A minibinder against a hydrolase from Methylococcales

The starting design was a helical minibinder of 68 residues, set against several helices and adjoining loops of a hydrolase from Methylococcales. All structures and binding outcomes described here were predicted by computation, and none came from an experiment.

Target sequence, which may be one domain of the protein: MKNRFDLIIFDWDGTLMDSVDWIVHCIQQAAAECACDIPSAAAVKDIIGLSIDNATRQLFPGVDTETRQRLAEVYSKAFFSKQIGPADLFPGVTAMLERLRGDGFRLAVATGKKRAGLDQAIRGTGVADLFCTTRSSDQTASKPDPLMVAEILAELGIDKQRALLVGDSAHDMQMAANAGVAAAGVTCGAHSRETLQQYKPLLCLDYPTDLLELL

Starting binder sequence: GSPYNIEYYLYDQVKFIPDYKSMIEYFKDEGYLNDEEAEYLLNWFKENADDMTYDEIFERIYYRIVGI

A model of the two together, with the target as the first chain:
Amino acid sequence: MKNRFDLIIFDWDGTLMDSVDWIVHCIQQAAAECACDIPSAAAVKDIIGLSIDNATRQLFPGVDTETRQRLAEVYSKAFFSKQIGPADLFPGVTAMLERLRGDGFRLAVATGKKRAGLDQAIRGTGVADLFCTTRSSDQTASKPDPLMVAEILAELGIDKQRALLVGDSAHDMQMAANAGVAAAGVTCGAHSRETLQQYKPLLCLDYPTDLLELL
Amino acid sequence: GSPYNIEYYLYDQVKFIPDYKSMIEYFKDEGYLNDEEAEYLLNWFKENADDMTYDEIFERIYYRIVGI
Repeated sequence: MKNRFDLIIFDWDGTLMDSVDWIVHCIQQAAAECACDIPSAAAVKDIIGLSIDNATRQLFPGVDTETRQRLAEVYSKAFFSKQIGPADLFPGVTAMLERLRGDGFRLAVATGKKRAGLDQAIRGTGVADLFCTTRSSDQTASKPDPLMVAEILAELGIDKQRALLVGDSAHDMQMAANAGVAAAGVTCGAHSRETLQQYKPLLCLDYPTDLLELL
Repeated sequence: GSPYNIEYYLYDQVKFIPDYKSMIEYFKDEGYLNDEEAEYLLNWFKENADDMTYDEIFERIYYRIVGI
């Protein structure tokens, strides 16, 4: 795999940030507070990676727009009620990102988070300056639409054959396929190895830090 | 790095804007809110803003802006 890639595009939640269980908790809390049916952890994990608007439409299909907006608000208040810091990253992520950059890789983020939410998390964890660019759900089309990836490639002037997308969900795997870029699944996040392998990714890793052994 | 606080940054952008309608319009124009989000907030504040402080109004808008 040496000299195959110039760009690594990461998802955030469940890939770099160890946030899946916290997301599940906050969504279940928001459902309860809004007097909605509380979705199972499995149902919540299925939608991690989507925009909050798409996620709430899928999780709460019978509720009106006003309730979906309140759900998003209550969820966001719960999620950001704790201070986000470097300890919220998976172990070794900061060192991995620094090593990849030192080896000449360009780094980007493609996330279902809104721009302001990503800015809070990526800066709070201390790794923002390691990334050349980011794309958030409110800036572009949502996963699995390939537009996030296409925009990153165009901005950086990098051929899609030279890019690797790293993610923890079926939404990432499908986005990579739609964009014609290589994919690496990580099993540390929202979706199982079995789910990720259905997309036949180039790699299926336990943690994003396993990339250091392969690139 | 120093702790980053997007809430402070966003508050600074609107601190001289006197009402929720103008705050929401500003954030929509900057791309932080879409039309559906803005409409929801406007309708909610129409019914609820009379007994809210400036900071409470901003905080409610903020939590819709930073949504995951």

Near the binder's N-terminus, Y4 and I6 lay against the target helix carrying A116, Q120 and R123, while binder E30 and Y32 met target R115. The binder's third helix presented E36, E37 and Y40 to a polar surface that included target R57, R68, Q69, E73 and K114. Its fourth helix ran past target E73, S76, K77 and F80 and ended in a short tail. This was the first working design, and each variant was compared with the working design of its time.

The first design carried Y63E in the fourth helix, where the tyrosine had rested against target K77 and made a backbone hydrogen bond with S76. Introducing the edit lowered the predicted affinity, and it was dropped. The variant could not be placed reliably on the target, so the loss of the ring's broad contact surface was only a plausible explanation.

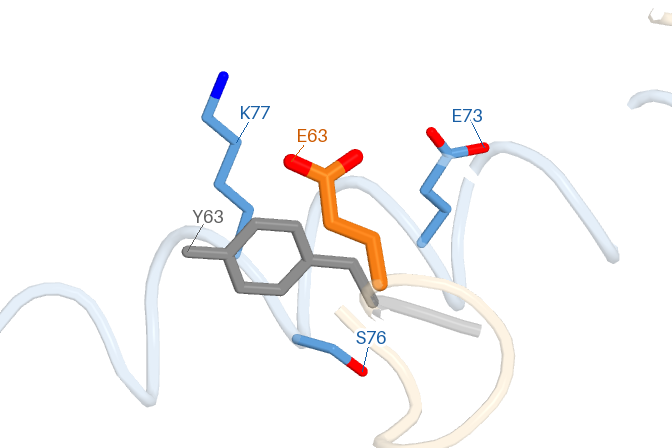
Binder Y63E is laid onto the earlier pose near target E73, S76 and K77, with the old side chain gray, the new one orange and target residues blue. In every panel, a dashed line is a polar contact in that particular model; the text counts only contacts that most of the models share.

E37N removed a charge from the third helix, where the glutamate had formed a salt bridge with target K114 while lying near the acidic D53. This edit strongly disfavored predicted binding and was not kept. No dependable bound arrangement emerged. The attraction to the lysine had probably outweighed any repulsion from the aspartate, and a shorter, neutral amide could not replace it.

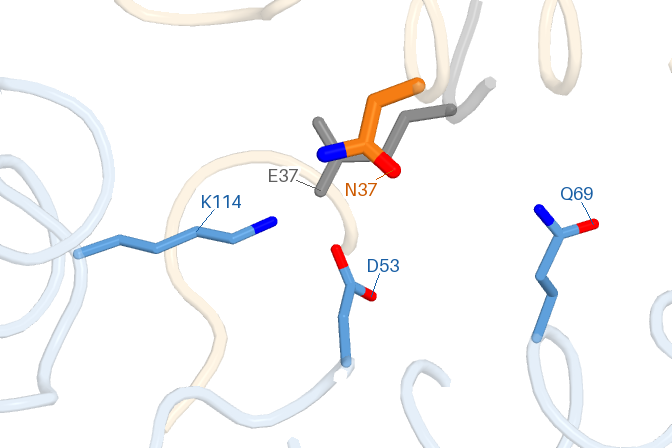
Binder E37N is shown with target D53, Q69 and K114.

I68W enlarged the binder's last residue, which had touched target Y75, F79 and K113. The computed verdict was a large gain, and this became the working design. The tryptophan lay among target I23, I27, I47, S51, I52, A55 and Y75 and hydrogen-bonded to the backbone of L50, while binder G67 gained a backbone hydrogen bond with target S76. The indole appeared to suit this largely nonpolar pocket in two ways, filling it with a broad ring and offering an NH to a backbone carbonyl.

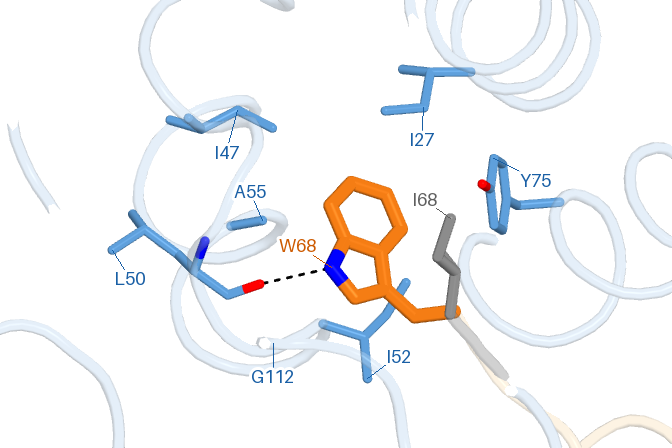
Binder I68W is shown among target I27, I47, L50, I52, A55 and Y75.

I65F replaced a fourth-helix isoleucine that had only grazed target K114 and A116. Introducing it lowered the modelled affinity, so I65 stayed. The phenylalanine settled against target A116 and binder G31 gained a backbone hydrogen bond with target R115, but binder I6 lost its own contact with A116. The larger ring may have displaced a useful neighbor.

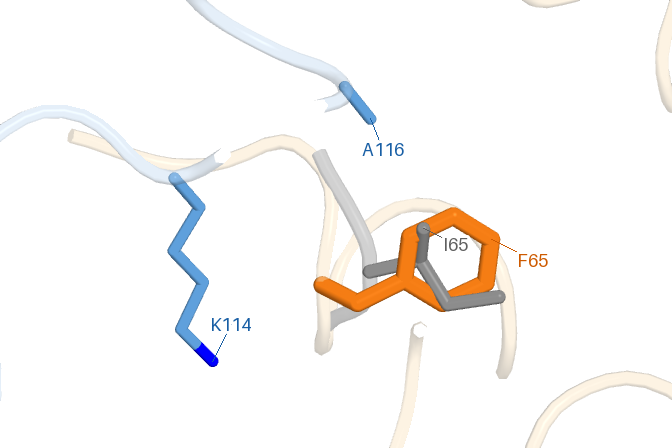
Binder I65F is shown beside target K114 and A116.

The next design combined Y63S and R64P. The tyrosine had touched target S76 and K77, and the arginine had paired with target D53, contacted A72 and made hydrogen bonds with Q69 and K114. Together the edits strongly disfavored predicted binding, and both were discarded. The complex had no trustworthy model. Proline, which lacks a backbone NH, may have disrupted the fourth helix, but its effect could not be separated from the loss of the tyrosine.

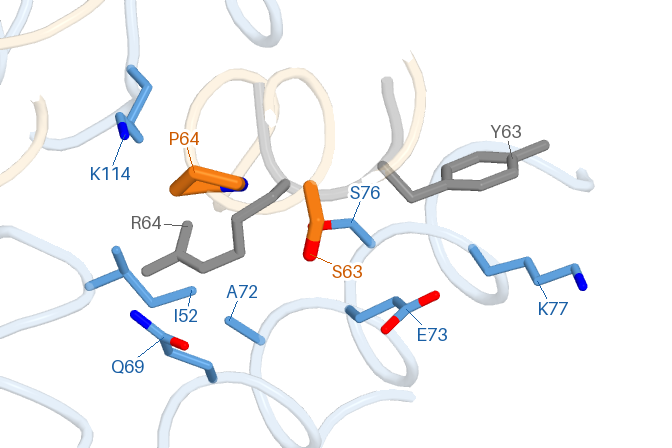
Binder Y63S and R64P are shown with target Q69, A72, S76, K77 and K114.

Y32Q and I65E also came together. The loop tyrosine had covered target R115 and A116 and made a backbone hydrogen bond with K114, while the isoleucine sat at the edge of the same patch. The predicted verdict was a large loss, and neither was kept. With no reliable placement, the cause remained uncertain: removing an aromatic surface and putting a charge at a nonpolar position could each have contributed.

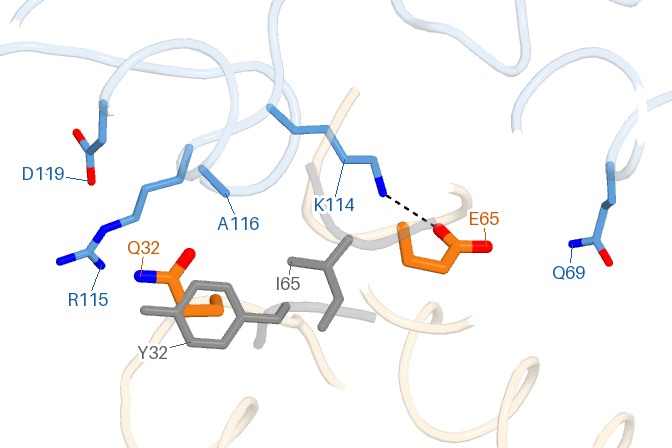
Binder Y32Q and I65E are shown near target K114, R115, A116 and D119.

Another design paired Y40F with I65F. Binder Y40 had leaned on target E66 and Q69 and hydrogen-bonded to E73, and binder I65 again had only glancing contact with target K114 and A116. Introducing the pair lowered the predicted affinity, leaving the working design unchanged. Binder F40 touched target T65, E66 and Q69 but had no hydroxyl for E73, and F65 met target A116. Binder R64 also lost its backbone hydrogen bond with target K114. Since I65F had been unfavorable alone, the missing hydroxyl could not be assigned the blame.

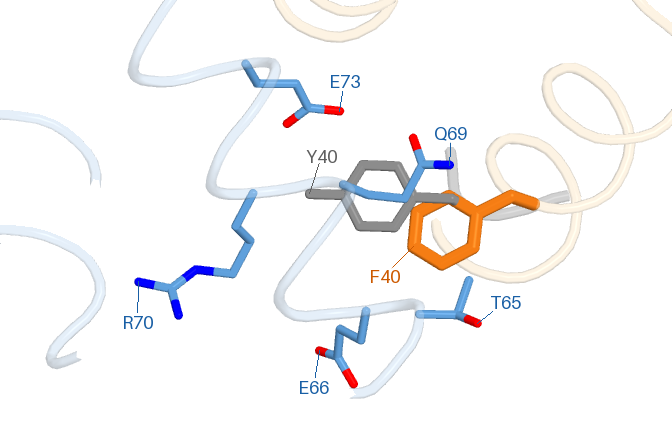
Binder Y40F is shown with target T65, E66, Q69, R70 and E73.

E37L and Y62R replaced the glutamate that paired with target K114 and a fourth-helix tyrosine with no consistent target contact. The combination strongly disfavored computed binding and was set aside. It gave no credible bound structure. As with E37N, loss of the salt bridge was a likely cause, although the new arginine might also have disturbed the binder's fold.

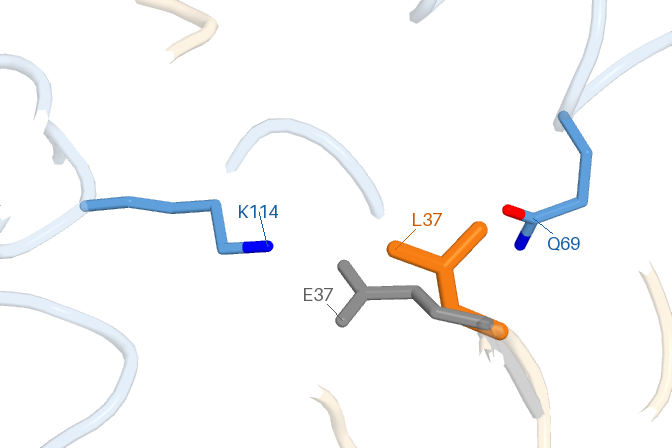
Binder E37L is laid onto the earlier pose beside target Q69 and K114.

V66A trimmed a fourth-helix valine that had nestled against target F80 and A116, with a hydrogen bond between its backbone and that of target G117. The computed verdict was a loss, and valine was retained. Alanine still reached F80, but the A116 contact and the hydrogen bond disappeared. A branched side chain seemed to help seat the binder's backbone against the target.

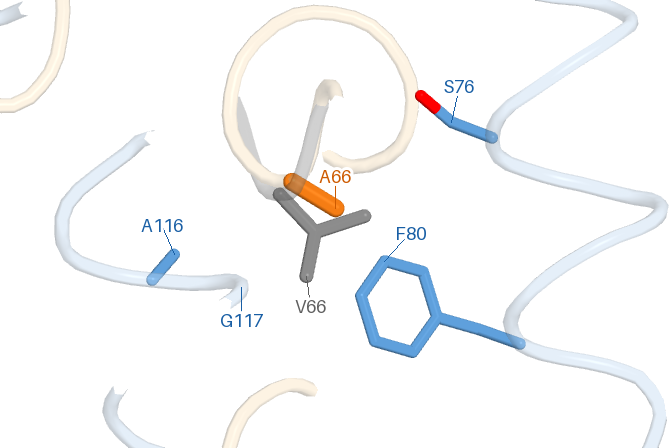
Binder V66A is shown with target S76, F80, A116 and G117.

Y9E and V66I changed a first-helix tyrosine that had made no lasting target contact and the same valine beside target F80 and A116. Introducing both raised the predicted affinity, and they entered the working design. Binder E9 formed a salt bridge with target R123. Binder I66 preserved the valine's interactions and also pressed against target G117, while binder I6 gained contact with target D119. Either the charge pair or the fuller packing could have explained the gain.

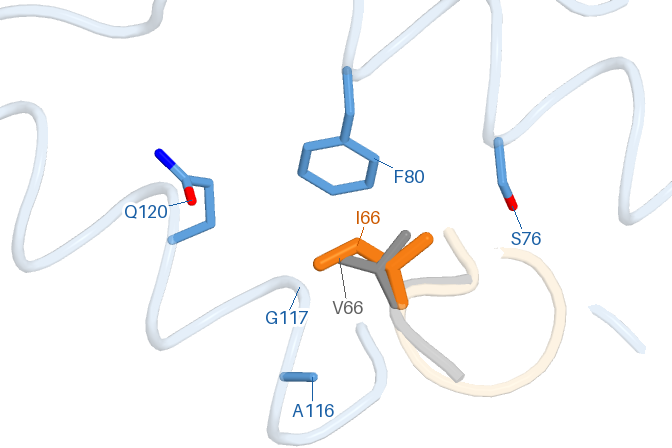
Binder V66I is shown with target S76, F80, A116, G117 and Q120.

I6L altered a first-helix residue that had touched target A116, D119 and Q120. The edit disfavored modelled binding and was not adopted. Leucine kept the contacts with A116 and Q120, including a backbone hydrogen bond with the latter, but no longer reached D119. Because the two side chains are isomers, the result suggested that the position of the branch mattered here.

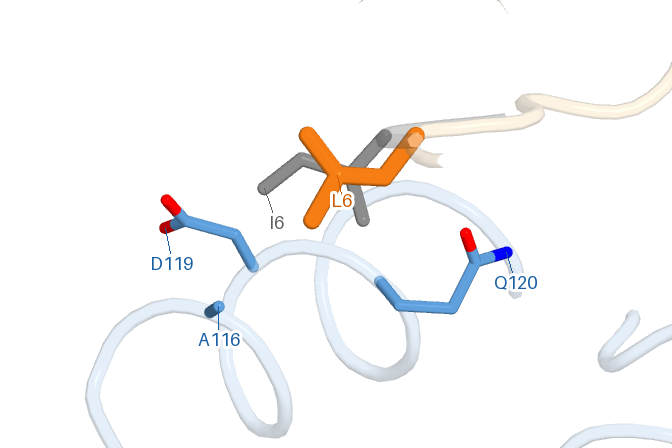
Binder I6L is shown against target A116, D119 and Q120.

R60K exchanged one positive side chain for another in the fourth helix, where the arginine had formed a salt bridge with target E73. The predicted verdict was a gain, and K60 was carried forward. Lysine kept the bridge and also lay closely against E73. Elsewhere, binder N34 gained a hydrogen bond to target D53, and binder E36 gained one to target Q69 along with a contact with T65. The slimmer side chain may have let the whole polar face settle more closely.

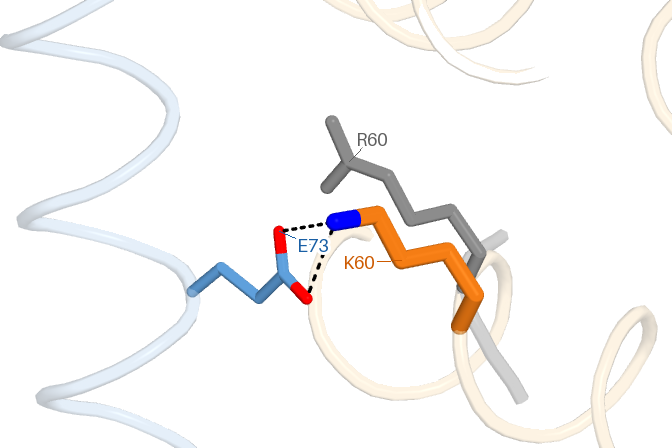
Binder R60K is shown beside target E73.

P3A replaced a proline in the N-terminal loop that had touched target Q83. Introducing it left the expected affinity about the same, and proline stayed. Alanine also touched Q83, and binder Y40 picked up a contact with target R70. This peripheral position apparently did not need the proline ring.

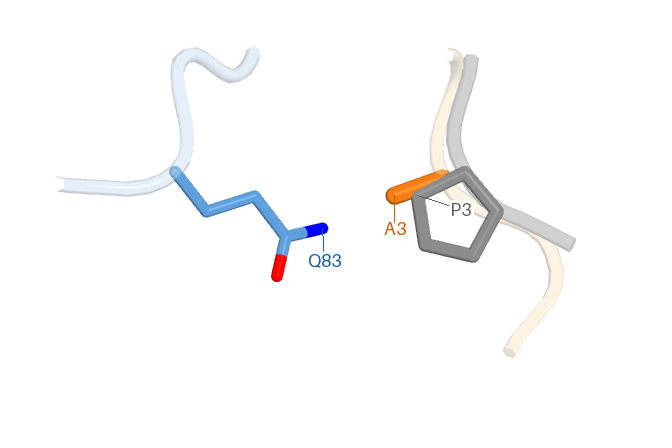
Binder P3A is shown beside target Q83.

Y63E was then made in the current working design, where the tyrosine lay across target S76 and K77. It strongly disfavored predicted binding and was dropped. The glutamate touched K77 and formed a salt bridge with it, but lost S76 and sat near the like charge of target E73. Binder I6 also lost contact with target D119. The new ion pair seemed too little to offset the repulsion and the missing ring.

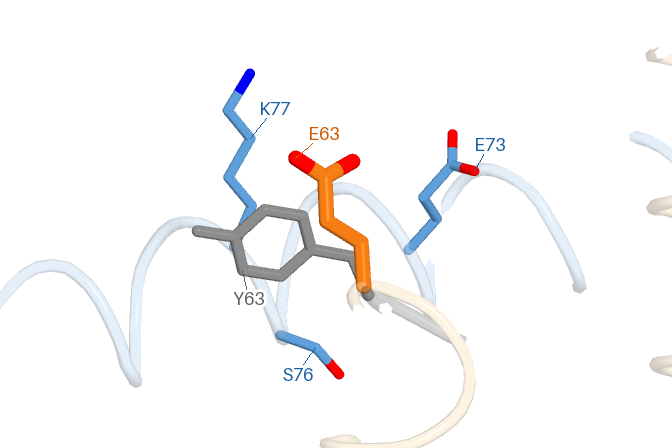
Binder Y63E is shown with target E73, S76 and K77.

R64M removed a charge from the fourth helix. By this stage the arginine hydrogen-bonded to target Q69, rested against E73 and made a backbone hydrogen bond with K114, whose positive charge lay close to its own. The computed verdict was neutral, and arginine remained. Methionine touched Q69 and E73 and preserved the backbone bond. Binder Y63 regained a backbone hydrogen bond with target S76, while binder N34 lost its bond to target D53. A long side chain compatible with a helix appeared sufficient, with or without a charge.

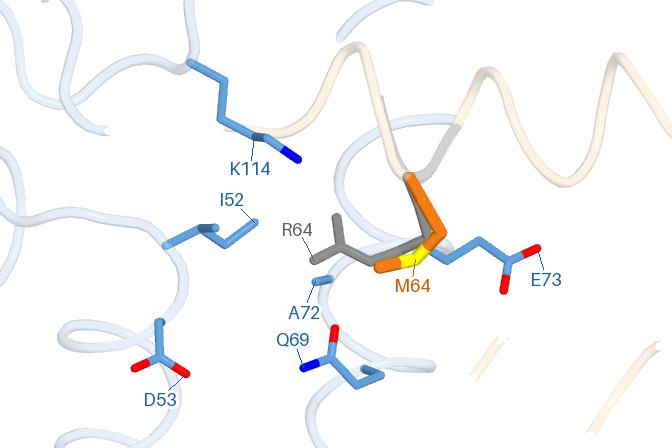
Binder R64M is shown with target D53, Q69, A72, E73 and K114.

I66V restored the original residue where isoleucine had contacted target F80, A116 and G117. Introducing it kept the predicted affinity about level, and the working design retained I66. Valine held F80, A116 and the backbone hydrogen bond but no longer pressed against G117, and binder I6 lost contact with target A116 and D119. This pointed to Y9E as the likelier source of the earlier joint gain, although R60K had since changed the background.

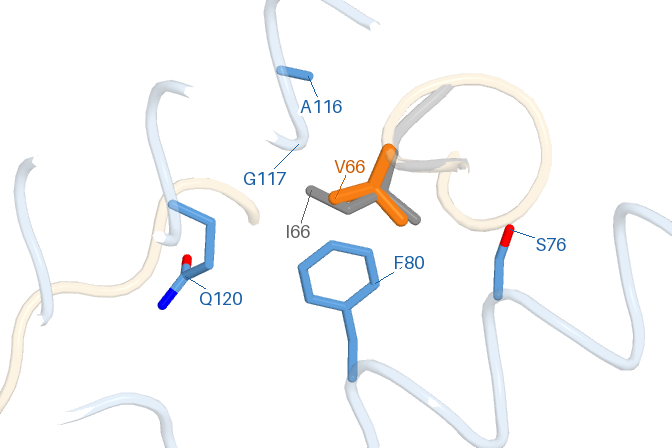
Binder I66V is shown with target S76, F80, A116, G117 and Q120.

The best design overall carried Y9E, R60K, V66I and I68W. Its interface was modelled with confidence, and its predicted binding was far better than that of the start.

Final binder sequence: GSPYNIEYELYDQVKFIPDYKSMIEYFKDEGYLNDEEAEYLLNWFKENADDMTYDEIFEKIYYRIIGW

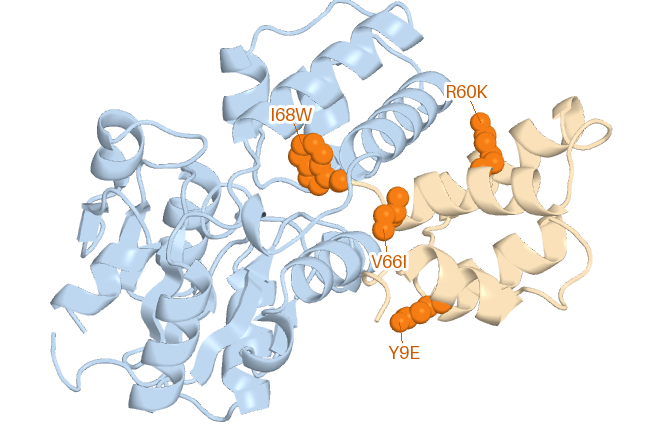
The final complex is shown with the target pale blue, the binder pale orange and the side chains changed by Y9E, R60K, V66I and I68W as orange spheres.

Above all, the predictions favored a tryptophan at binder position 68, filling the pocket lined by target I23, I27, I47, I52 and Y75 and bonding to the backbone of L50. They also favored valine or isoleucine at binder position 66 against target F80 and A116, isoleucine at position 6 against target Q120, and tyrosine at position 63 over target S76 and K77. Around this packing, the preferred binder charges were glutamate at 37 for target K114, lysine at 60 for target E73, and probably glutamate at 9 for target R123. Binder Y32 and Y40 remained part of the interface, though neither was changed alone, while position 3 tolerated alanine and position 64 methionine. The predictions argued against removing the binder's charge at 37, placing an acid at 63, shrinking 66 to alanine or enlarging 65 to phenylalanine, and, less certainly, against proline at 64 or an acid at 65.